# Reading an antibody interface on ubiquitin-related modifier 1

The starting design is an antibody Fv that sits across the β-strands and an adjoining loop of its target, ubiquitin-related modifier 1. All structures and binding effects here are inferred by computation, not observed in experiments.

Target sequence: MAAPLSVEVEFGGGAELLFDGVKKHQVTLPGQEEPWDIRSLLVWIKKNLLKERPELFIQGDSVRPGILVLVNDADWELLGELDYQLQDQDSILFISTLHGG

Starting design: VH: EVQLVESGGGLVQPGGSLRLSCAASGFTFSIFSMNWVRQAPGKGLEWVGEIEIINGEVTTHYAESVKGRFTISRDDSKNSLYLQMNSLKTEDTAVYYCARGPLVVGNVYFYGSAFDPWGQGTTVTVSS VL: DIVMTQTPLSLSVTPGQPASISCKSSQSLLNSDGSNLLNWVLQKPGQSPQRLIYEASYRDSGVPDRFSGSGSGTDFTLKISRVEAEDVGVYYCMQILDLSTFGQGTKLEIK

Folding the sequences together gives this model.
């Protein structure tokens, strides 16, 4: 059973509009059997924070193309993307770039 | 863990040249704009210039006091920022800091990184 | 250049008392996205500068909640609700809208 985690989730570049304009979210993730990773964080975000138009944020089990994901200011591509295991006090930033639409 | 470390400061005569370096770690250097800021002894902070990458093109801007004499460059493969200082004057004596700038993705700016973090500074003394 | 004017230039405060620093810009700092591009930076004695507040009102991680920023356009304020000894240093406002510039600094001392 993985322990509960506290992380900060931030949205920018217009992505915050899908979250009622709120940029920073202090998130407490409950304990669960599997470790939290970005994939499971996205499921949690969709269920608990996303207010509208999920297709503008999520595609499949990942973020929509054109959304940059930074973990503690590092590009998630360097950290395993969806498989990055969250650590307590991590800072996760989702930035929407220009996307057709 | 996000860290900037300046180096290359020292004593130089008026009219001389010096190259400062700023080593970055703990973040994806290539997507962030970068700044140089200086502080003369007993004085306030003075912005020196910035370097950003917009659509693959490097864009630099400078304070009027250093324009034409200072050149900012970066090497993303080495996570390094540079300040080439030429035709140095005694009034250029200062502690020089590098500071991270806005996140730039395409033409989109995110200012949450602007001037955070700062390095520890490197001292430049221009004196006979 | 956008001129940044801080008042007062010096403060002497009894511990536990509030402090307030004003910053005025010669031009609006309101960006096209609705944010105000103003930072507050503290330089403690013998240290490099550190950012406290960005976009006028967002407190950085690790900055005590007794610090708050407010204002819009050309008029901005940094408030410390209860000054502590560790708050001594020089506070700068700075604009990031165009060719970044700093205020003159406000030195905070403990009375």
């Amino acid at each position: 059973m993985a322990a509960p985690l506290s992380v900060e989730v931030e949205f920018g570049g217009g992505a915050e509009l899908l979250f009622d304009g709120v940029k920073k979210h202090q998130v407490t993730l409950p304990g669960q059997e599997e470790p939290w990773d970005i994939r499971s964080l996205l499921v949690w975000i969709k269920k608990n924070l996303l207010k509208e138009r999920p297709e503008l944020f999520i595609q499949g089990d990942s973020v929509r193309p054109g959304i940059l994901v930074l973990v503690n200011d590092a590009d998630w591509e360097l950290l395993g993307e969806l498989d990055y295991q969250l650590q307590d006090q991590d800072s996760i930033l989702f930035i929407s770039t220009l996307h057709g639409g | 863990e996000v860290q900037l470390v300046e180096s290359g400061g020292g004593l130089v005569q008026p009219g001389g040249s010096l190259r400062l370096s700023c080593a970055a770690s703990g973040f994806t250097f290539s997507i962030f704009s970068m700044n140089w800021v200086r502080q003369a002894p007993g004085k306030g902070l003075e912005w020196v210039g910035e370097i950003e990458i917009i659509n693959g093109e490097v864009t630099t801007h400078y304070a009027e006091s250093v324009k034409g004499r200072f050149t900012i460059s970066r090497d993303d493969s080495k996570n390094s920022l540079y300040l080439q200082m030429n035709s140095l004057k005694t009034e250029d004596t200062a502690v020089y800091y590098c500071a991270r700038g806005p996140l730039v993705v395409g033409n989109v700016y995110f200012y949450g990184s602007a001037f955070d973090p700062w390095g520890q500074g490197t001292t430049v003394t221009v004196s006979s | 250049d956008i001129v940044m004017t801080q008042t007062p230039l010096s403060l002497s405060v009894t511990p536990g008392q509030p402090a307030s620093i004003s910053c005025k810009s010669s031009q609006s700092l309101l960006n096209s996205d609705g944010s105000n591009l103003l930072n507050w930076v503290l330089q403690k004695p013998g240290q490099s500068p550190q950012r406290l507040i960005y976009e006028a009102s967002y407190r950085d991680s690790g900055v005590p909640d007794r610090f708050s920023g407010s204002g819009s356009g050309t008029d901005f304020t940094l408030k410390i609700s209860r000054v502590e000894a560790e708050d001594v240093g020089v506070y700068y406002c700075m604009q990031i809208l165009d060719l970044s510039t700093f205020g003159q600094g406000t030195k905070l001392e403990i009375k």

Numbering runs sequentially along each chain and follows no antibody scheme. Heavy-chain Phe27 and Thr28 in CDR-H1, together with Arg100 in CDR-H3, gather around the target's acidic loop at Asp73 and Asp75. Heavy-chain Ile31, Leu103, Val105 and Phe110 cover a largely nonpolar patch that includes target Leu70, Ile95 and Thr97. Light-chain Tyr54, a framework residue, hydrogen-bonds to target Lys24.

Each round mutates the best design so far, called the parent, and is judged against it.

## The acidic loop and the strand face

Round 1. Heavy-chain Phe27 rests against target Asp73, and heavy-chain Arg100 forms a salt bridge with the same residue. What does Phe27Asn + Arg100Asn do?

Result: The variant is a poorer predicted binder, and no reliable pose emerges. Asparagine offers neither a broad ring nor a positive charge, so the hold on Asp73 probably suffers, though the two mutations cannot be judged separately.

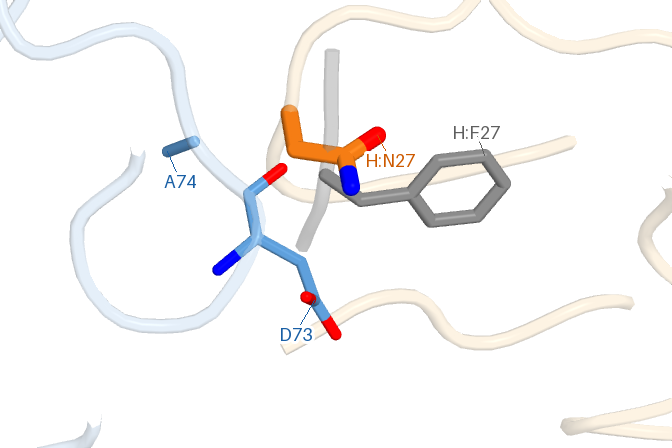
Heavy-chain Phe27Asn overlaid on the parent's pose near target Asp73 and Ala74, with the old side chain gray, the new one orange and target residues blue. Only one of the repeated predictions is pictured each time, with dashes for its possible hydrogen bonds; the text counts only contacts that most of the models share.

Round 2. Heavy-chain Leu103 touches target Leu70, and heavy-chain Phe110 lies over target Gly12 and Ile95. Light-chain Tyr54 bonds to target Lys24, while light-chain Arg59 has no lasting partner. How does heavy-chain Leu103Val + Phe110Leu fare with light-chain Tyr54Arg + Arg59Trp?

Result: Predicted binding is weaker, and the antibody's placement is uncertain. Shrinking two nonpolar side chains may leave gaps over the strands, but any of the four mutations could contribute.

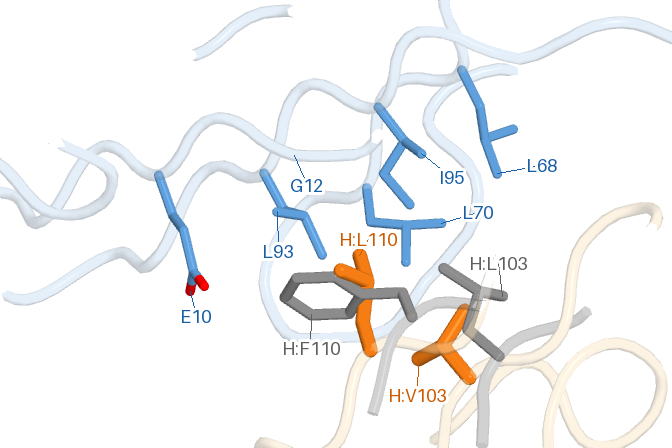
Heavy-chain Leu103Val + Phe110Leu near target Glu10, Gly12, Leu70 and Ile95.

Round 3. Heavy-chain Leu103Ile moves the branch point of the side chain that meets target Leu70. What follows from swapping one isomer for another?

Result: This is a far better predicted binder, and it becomes the parent. Ile103 now contacts target Ile95. Elsewhere, heavy-chain Val108 reaches target Thr97, heavy-chain Phe110 meets target Glu10, and light-chain Tyr54 hydrogen-bonds to that glutamate. The new shape seems to seat CDR-H3 more snugly on the strands, so its effect extends well beyond one side chain.

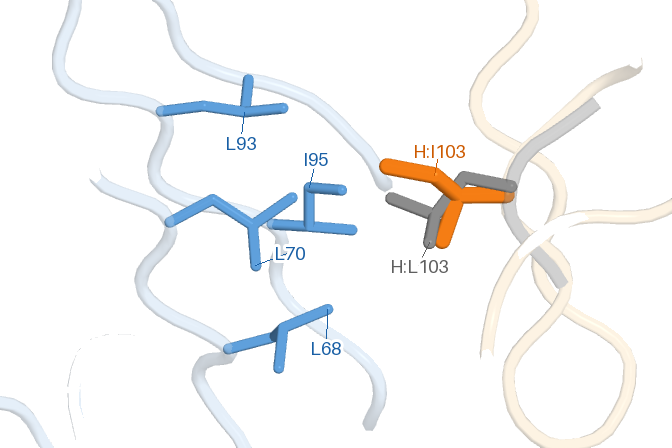
Heavy-chain Leu103Ile among target Leu68, Leu70, Leu93 and Ile95.

## CDR-H3 and its neighbours

Round 4. Heavy-chain Thr28 hydrogen-bonds to the backbone of target Asp73 and Asp75. Heavy-chain Val105 touches target Thr97, heavy-chain Phe110 covers target Glu10, Gly12, Leu93 and Ile95, and light-chain Tyr54 bonds to Glu10. What comes of heavy-chain Thr28Val + Val105Ile + Phe110Tyr with light-chain Tyr54Ile?

Result: The combination is computed to be unfavorable, and the pose shifts. Val28 keeps a backbone bond to Asp73 but loses the bond to Asp75. Ile105 meets target Leu70, Tyr110 hydrogen-bonds to Glu10, and Ile54 touches target Lys23.

Other packing appears, but the heavy chain loses the Arg100 salt bridge, Phe27's contact with Asp73 and Ile31's contact with Leu70. These losses plausibly outweigh the gains.

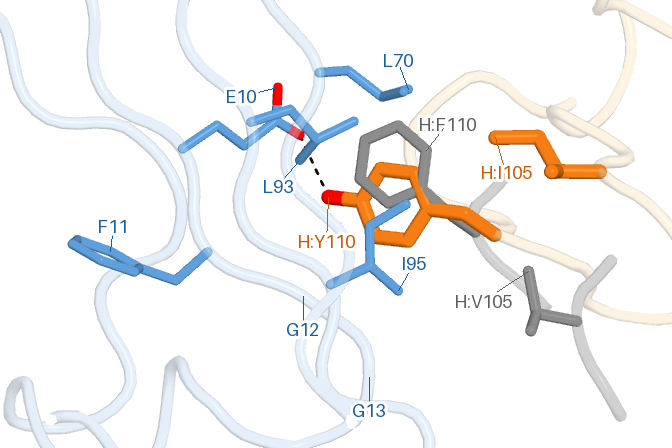
Heavy-chain Val105Ile + Phe110Tyr beside target Glu10, Gly12, Leu70, Leu93 and Ile95.

Round 5. In the parent, light-chain Arg59 makes a backbone hydrogen bond to target Lys24. How does Arg59Tyr compare?

Result: Predicted binding is about the same, and the parent stays. Tyr59 makes the same bond, which fits a contact that depends little on the side chain.

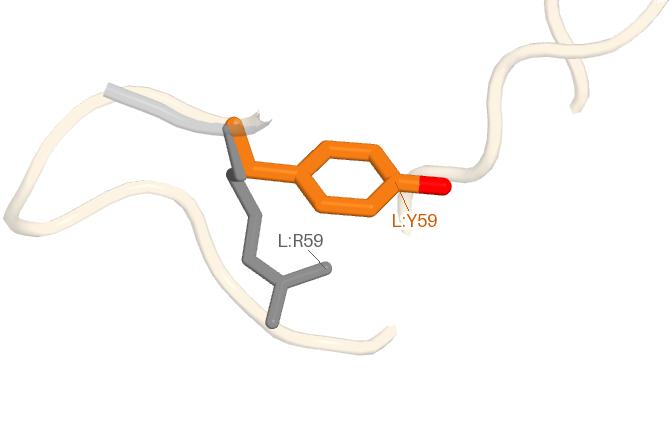
Light-chain Arg59Tyr, with no target residue near enough to be drawn.

Round 6. Heavy-chain Phe32 grazes target Leu70 and Asp73, and heavy-chain Val108 sits against target Thr97. What is the effect of Phe32Asn + Val108Thr?

Result: The variant is inferior by the score. Asn32 has no persistent contact, and Thr108 only skims target Gly13, Ile95, Ser96 and Thr97. Both mutations make a nonpolar side chain polar, which may loosen the packing.

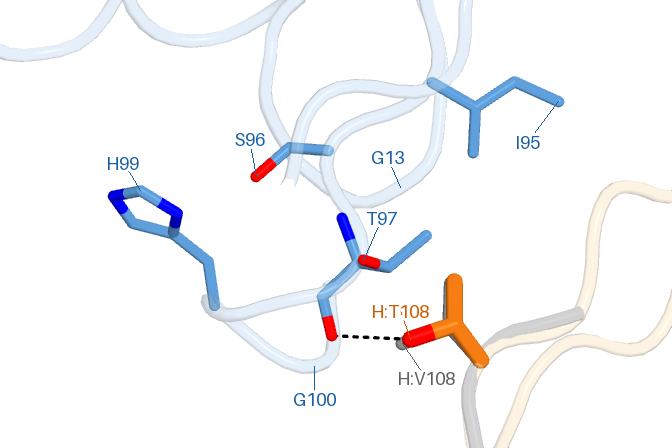
Heavy-chain Val108Thr near target Gly13, Ile95, Ser96 and Thr97.

## CDR-H1 at the acidic loop

Round 7. Heavy-chain Thr28 bonds to the backbone of target Asp73 and Asp75, while heavy-chain Arg100 pairs with the charge of Asp73. What happens with Thr28Lys + Arg100Glu?

Result: Predicted binding is much weaker, with no dependable pose. Glutamate would put a negative charge beside Asp73, and lysine, despite its complementary charge, may be too long to replace threonine.

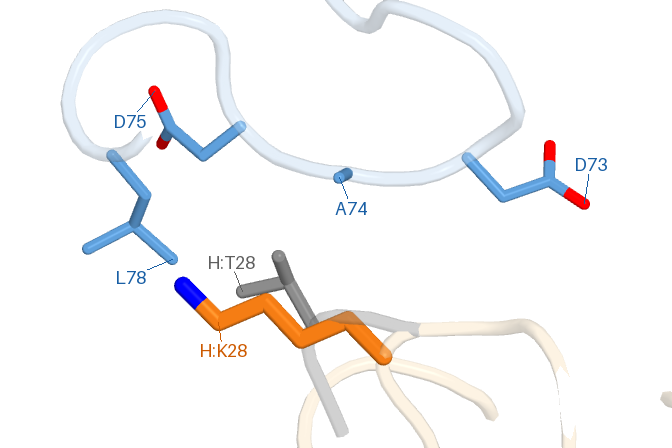
Heavy-chain Thr28Lys beside target Asp73, Ala74, Asp75 and Leu78.

Round 8. Heavy-chain Phe27 leans on target Asp73, next to the backbone bonds made by heavy-chain Thr28. How does the loop receive Phe27Arg + Thr28Phe?

Result: The pair is computed to be strongly unfavorable, and the complex cannot be modelled with confidence. A ring at position 28 may crowd the loop, although the loss of the ring at 27 could also matter.

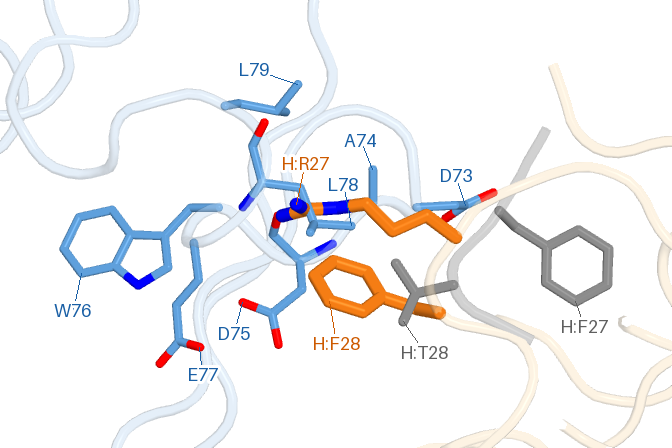
Heavy-chain Phe27Arg + Thr28Phe overlaid on the parent's pose, along target Asp73 to Leu79.

Round 9. Heavy-chain Thr28Ile changes only the residue that bonds to the backbone of target Asp73 and Asp75. What does trading its hydroxyl for an ethyl group do?

Result: It gives a far poorer predicted binder with no settled pose. Here the effect belongs to position 28 alone. Isoleucine keeps threonine's branching, so the missing hydroxyl, the added bulk or both are the likely cause.

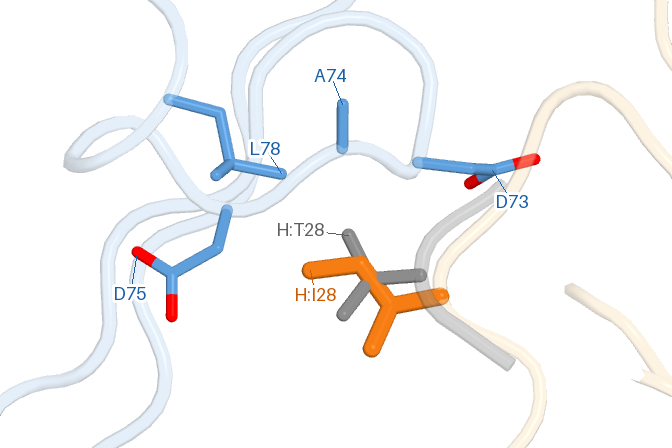
Heavy-chain Thr28Ile near target Asp73, Ala74, Asp75 and Leu78.

## The strands and their charged edge

Round 10. Heavy-chain Ile31 contacts target Leu70, and light-chain Ser35 just brushes target Lys23. Where does heavy-chain Ile31Leu + light-chain Ser35Asp lead?

Result: Predicted binding is stronger, and both mutations are carried forward. Leu31 spans target Leu68 and Leu70, while Asp35 forms a salt bridge with Lys23. Wider nonpolar contact and charge pairing are both plausible contributors, and this round does not separate them.

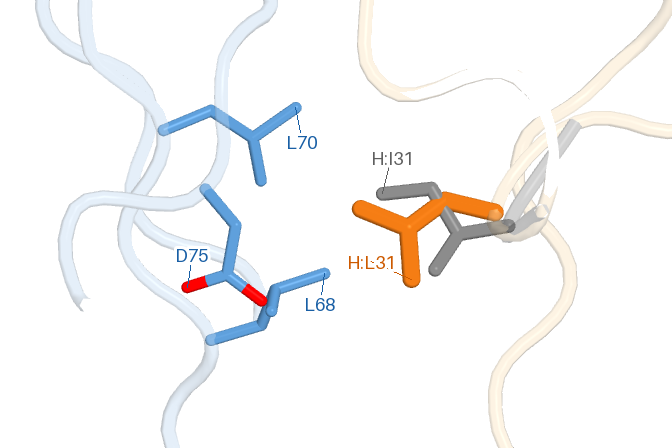
Heavy-chain Ile31Leu beside target Leu68, Leu70 and Asp75.

Round 11. Heavy-chain Phe27 touches target Asp73, and heavy-chain Phe110 covers target Glu10, Gly12, Leu93 and Ile95. Light-chain Asp35 pairs with target Lys23, and light-chain Tyr54 bonds to Glu10. What comes of heavy-chain Phe27Trp + Phe110Tyr with light-chain Asp35Thr + Tyr54Arg?

Result: The variant is superior by the score and becomes the parent. Trp27 stays against Asp73, and Tyr110 adds a hydrogen bond to Glu10 while still covering Leu93 and Ile95. Thr35 holds Lys23 by a hydrogen bond in place of the salt bridge. Arg54 forms a salt bridge with Glu10, though it lies near the like charge of target Lys24.

Closer engagement of Glu10 may explain the gain. Still, Phe110Tyr also belongs to the unfavorable set in round 4, and no single mutation can claim the credit.

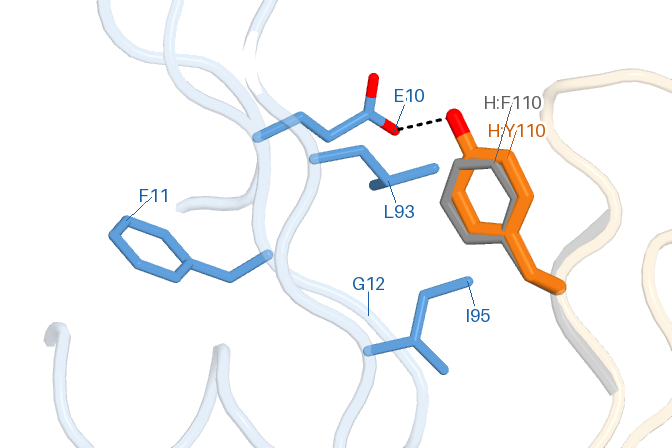
Heavy-chain Phe110Tyr near target Glu10, Phe11, Gly12, Leu93 and Ile95.

## Polar and aromatic contacts across the site

Round 12. Heavy-chain Thr28 bonds to the backbone of target Asp73 and Asp75 and also rests against Asp75. Light-chain Arg59 now only grazes target Lys24. How does heavy-chain Thr28Asp + light-chain Arg59Ala fare?

Result: This is a poorer predicted binder. Asp28 keeps the backbone bond to Asp73 and touches target Ala74, but loses Asp75. Ala59 still grazes Lys24, while light-chain Tyr58 loses its packing on that lysine. A carboxylate normally cannot donate a hydrogen bond as a hydroxyl does, and the acidic loop may also repel it.

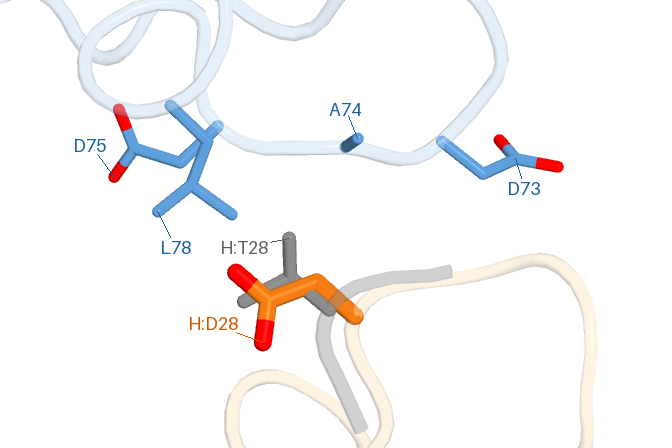
Heavy-chain Thr28Asp beside target Asp73, Ala74, Asp75 and Leu78.

Round 13. Heavy-chain Arg100 pairs with target Asp73, while heavy-chain Tyr110 bonds to target Glu10 and covers target Leu93 and Ile95. What does Arg100Ala + Tyr110Gly do?

Result: The variant is far inferior by the score and has no trustworthy pose. It removes a charge pair in one region and a ring in another, probably weakening two supports at once.

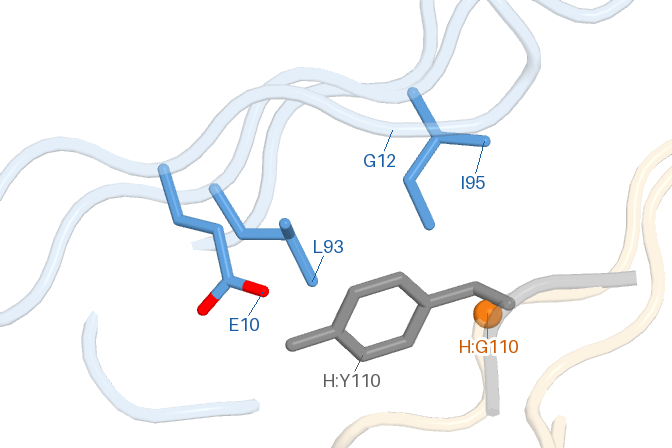
Heavy-chain Tyr110Gly overlaid on the parent's pose near target Glu10, Gly12, Leu93 and Ile95.

Round 14. Heavy-chain Tyr110 lies across target Glu10, Leu93 and Ile95 and hydrogen-bonds to the glutamate. How does Tyr110Trp compare?

Result: Predicted binding is essentially unchanged, so the parent keeps tyrosine. Trp110 covers the same residues without the hydrogen bond. Aromatic packing may matter more than that bond, or the larger ring may make up for its loss.

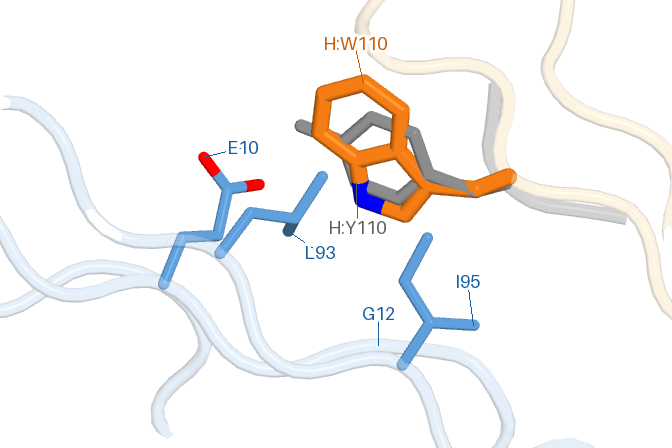
Heavy-chain Tyr110Trp beside target Glu10, Gly12, Leu93 and Ile95.

## CDR-H1 and the light-chain contacts

Round 15. Heavy-chain Gly26 skims target Asn72, and heavy-chain Trp27 rests on target Asp73. Light-chain Thr35 bonds to target Lys23, and light-chain Arg59 brushes target Lys24. What follows from heavy-chain Gly26Asp + Trp27Tyr with light-chain Thr35Ser + Arg59Asn?

Result: The set is computed to be highly unfavorable. With no reliable pose, contacts cannot identify the cause. One possibility is that Asp26 restricts the backbone of CDR-H1 while bringing negative charge toward the acidic loop.

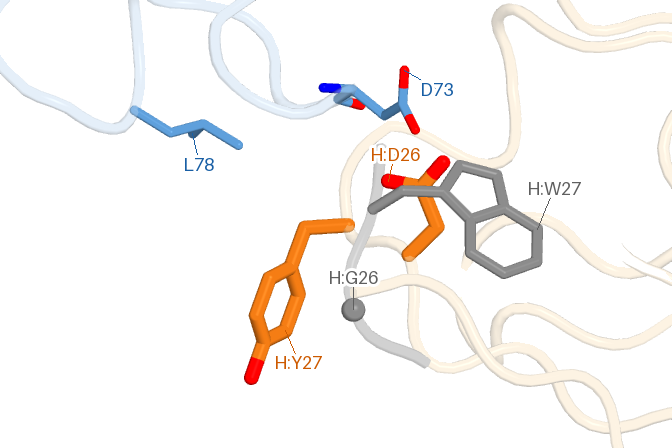
Heavy-chain Gly26Asp + Trp27Tyr overlaid on the parent's pose near target Asp73 and Leu78.

Round 16. Heavy-chain Thr28 holds the backbone of target Asp73 and Asp75, and light-chain Glu55 forms a salt bridge with target Lys23. What is the effect of heavy-chain Thr28Arg + light-chain Glu55Gln?

Result: Predicted binding is far weaker, and the pose is unresolved. Arginine may be too large for position 28, and glutamine lacks the charge to pair with Lys23. Either could contribute.

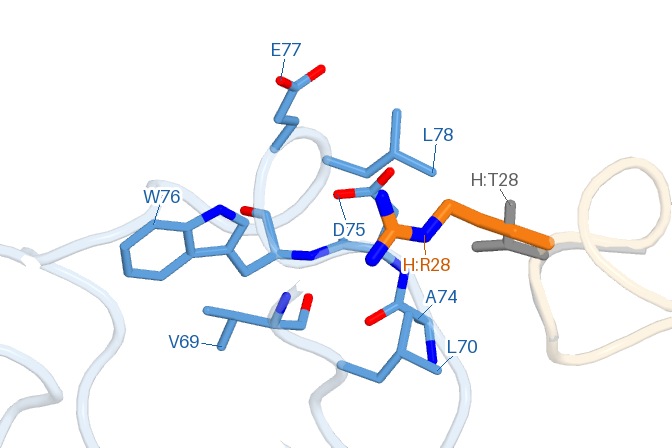
Heavy-chain Thr28Arg overlaid on the parent's pose near target Leu70, Ala74, Asp75 and Leu78.

Round 17. The parent has changed since round 9, but heavy-chain Thr28 still bonds to target Asp73 and Asp75. What does Thr28Ile do in this setting?

Result: Again it yields a much poorer predicted binder that cannot be placed with confidence. The contacts acquired in between apparently do not compensate for replacing this threonine.

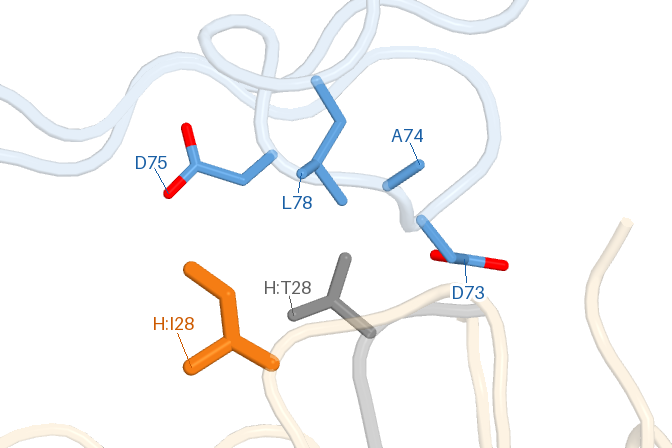
Heavy-chain Thr28Ile beside target Asp73, Ala74, Asp75 and Leu78.

Round 18. Light-chain Arg54 pairs with target Glu10 close to the positive charge of target Lys24, and heavy-chain Thr28 bonds to the acidic loop. How does heavy-chain Thr28Ile + light-chain Arg54Met fare?

Result: By the score it is greatly inferior, and no clear pose emerges. Methionine would remove both the possible repulsion and the salt bridge. Since Thr28Ile alone causes a large predicted loss, this round says little about position 54.

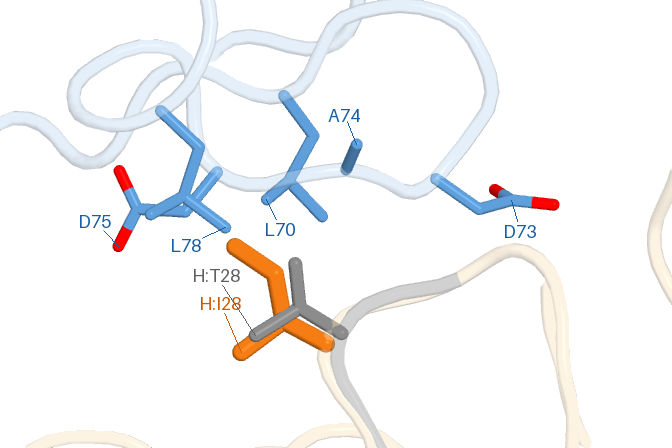
Heavy-chain Thr28Ile overlaid on the parent's pose near target Leu70, Asp73, Asp75 and Leu78.

## The whole interface

The best design is the parent formed in round 11, a far better predicted binder than the start, with a confidently modelled interface. It carries heavy-chain Phe27Trp + Ile31Leu + Leu103Ile + Phe110Tyr and light-chain Ser35Thr + Tyr54Arg.

Final design: VH: EVQLVESGGGLVQPGGSLRLSCAASGWTFSLFSMNWVRQAPGKGLEWVGEIEIINGEVTTHYAESVKGRFTISRDDSKNSLYLQMNSLKTEDTAVYYCARGPIVVGNVYYYGSAFDPWGQGTTVTVSS VL: DIVMTQTPLSLSVTPGQPASISCKSSQSLLNSDGTNLLNWVLQKPGQSPQRLIREASYRDSGVPDRFSGSGSGTDFTLKISRVEAEDVGVYYCMQILDLSTFGQGTKLEIK

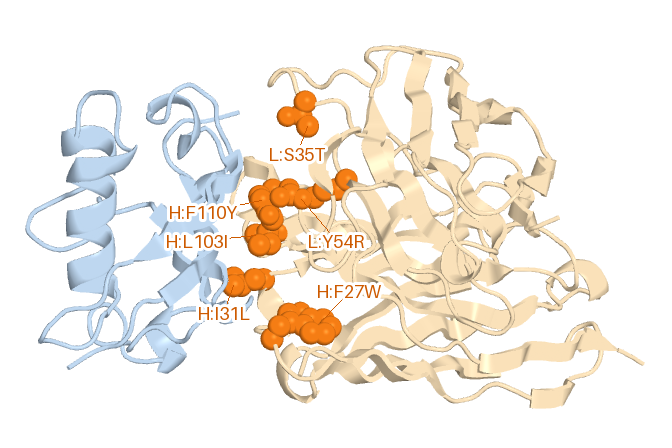
The final complex, with the target pale blue, the binder pale orange and the side chains that differ from the start shown as orange spheres.

At the target's Asp73 and Asp75, the predictions favor heavy-chain Thr28, a small side chain able to hydrogen-bond to the loop's backbone. They also favor an aromatic ring at heavy-chain 27 and a positive charge at heavy-chain 100, though that evidence comes from combined mutations.

On the strand face, they favor nonpolar side chains of fitting shape. Heavy-chain Ile103 against target Ile95 is the clearest single gain. Heavy-chain Val105 and Val108 cover target Thr97, and either tyrosine or tryptophan serves at heavy-chain 110, over target Glu10, Leu93 and Ile95.

At the charged edge, the favored design pairs light-chain Arg54 with target Glu10 and light-chain Thr35 and Glu55 with target Lys23. Light-chain Tyr58 lies against target Lys23 and Lys24.

The predictions argue against bulky or nonpolar replacements for heavy-chain Thr28. They also disfavor combinations that add negative charge beside the acidic loop, remove heavy-chain Arg100 or give up the ring at heavy-chain 110.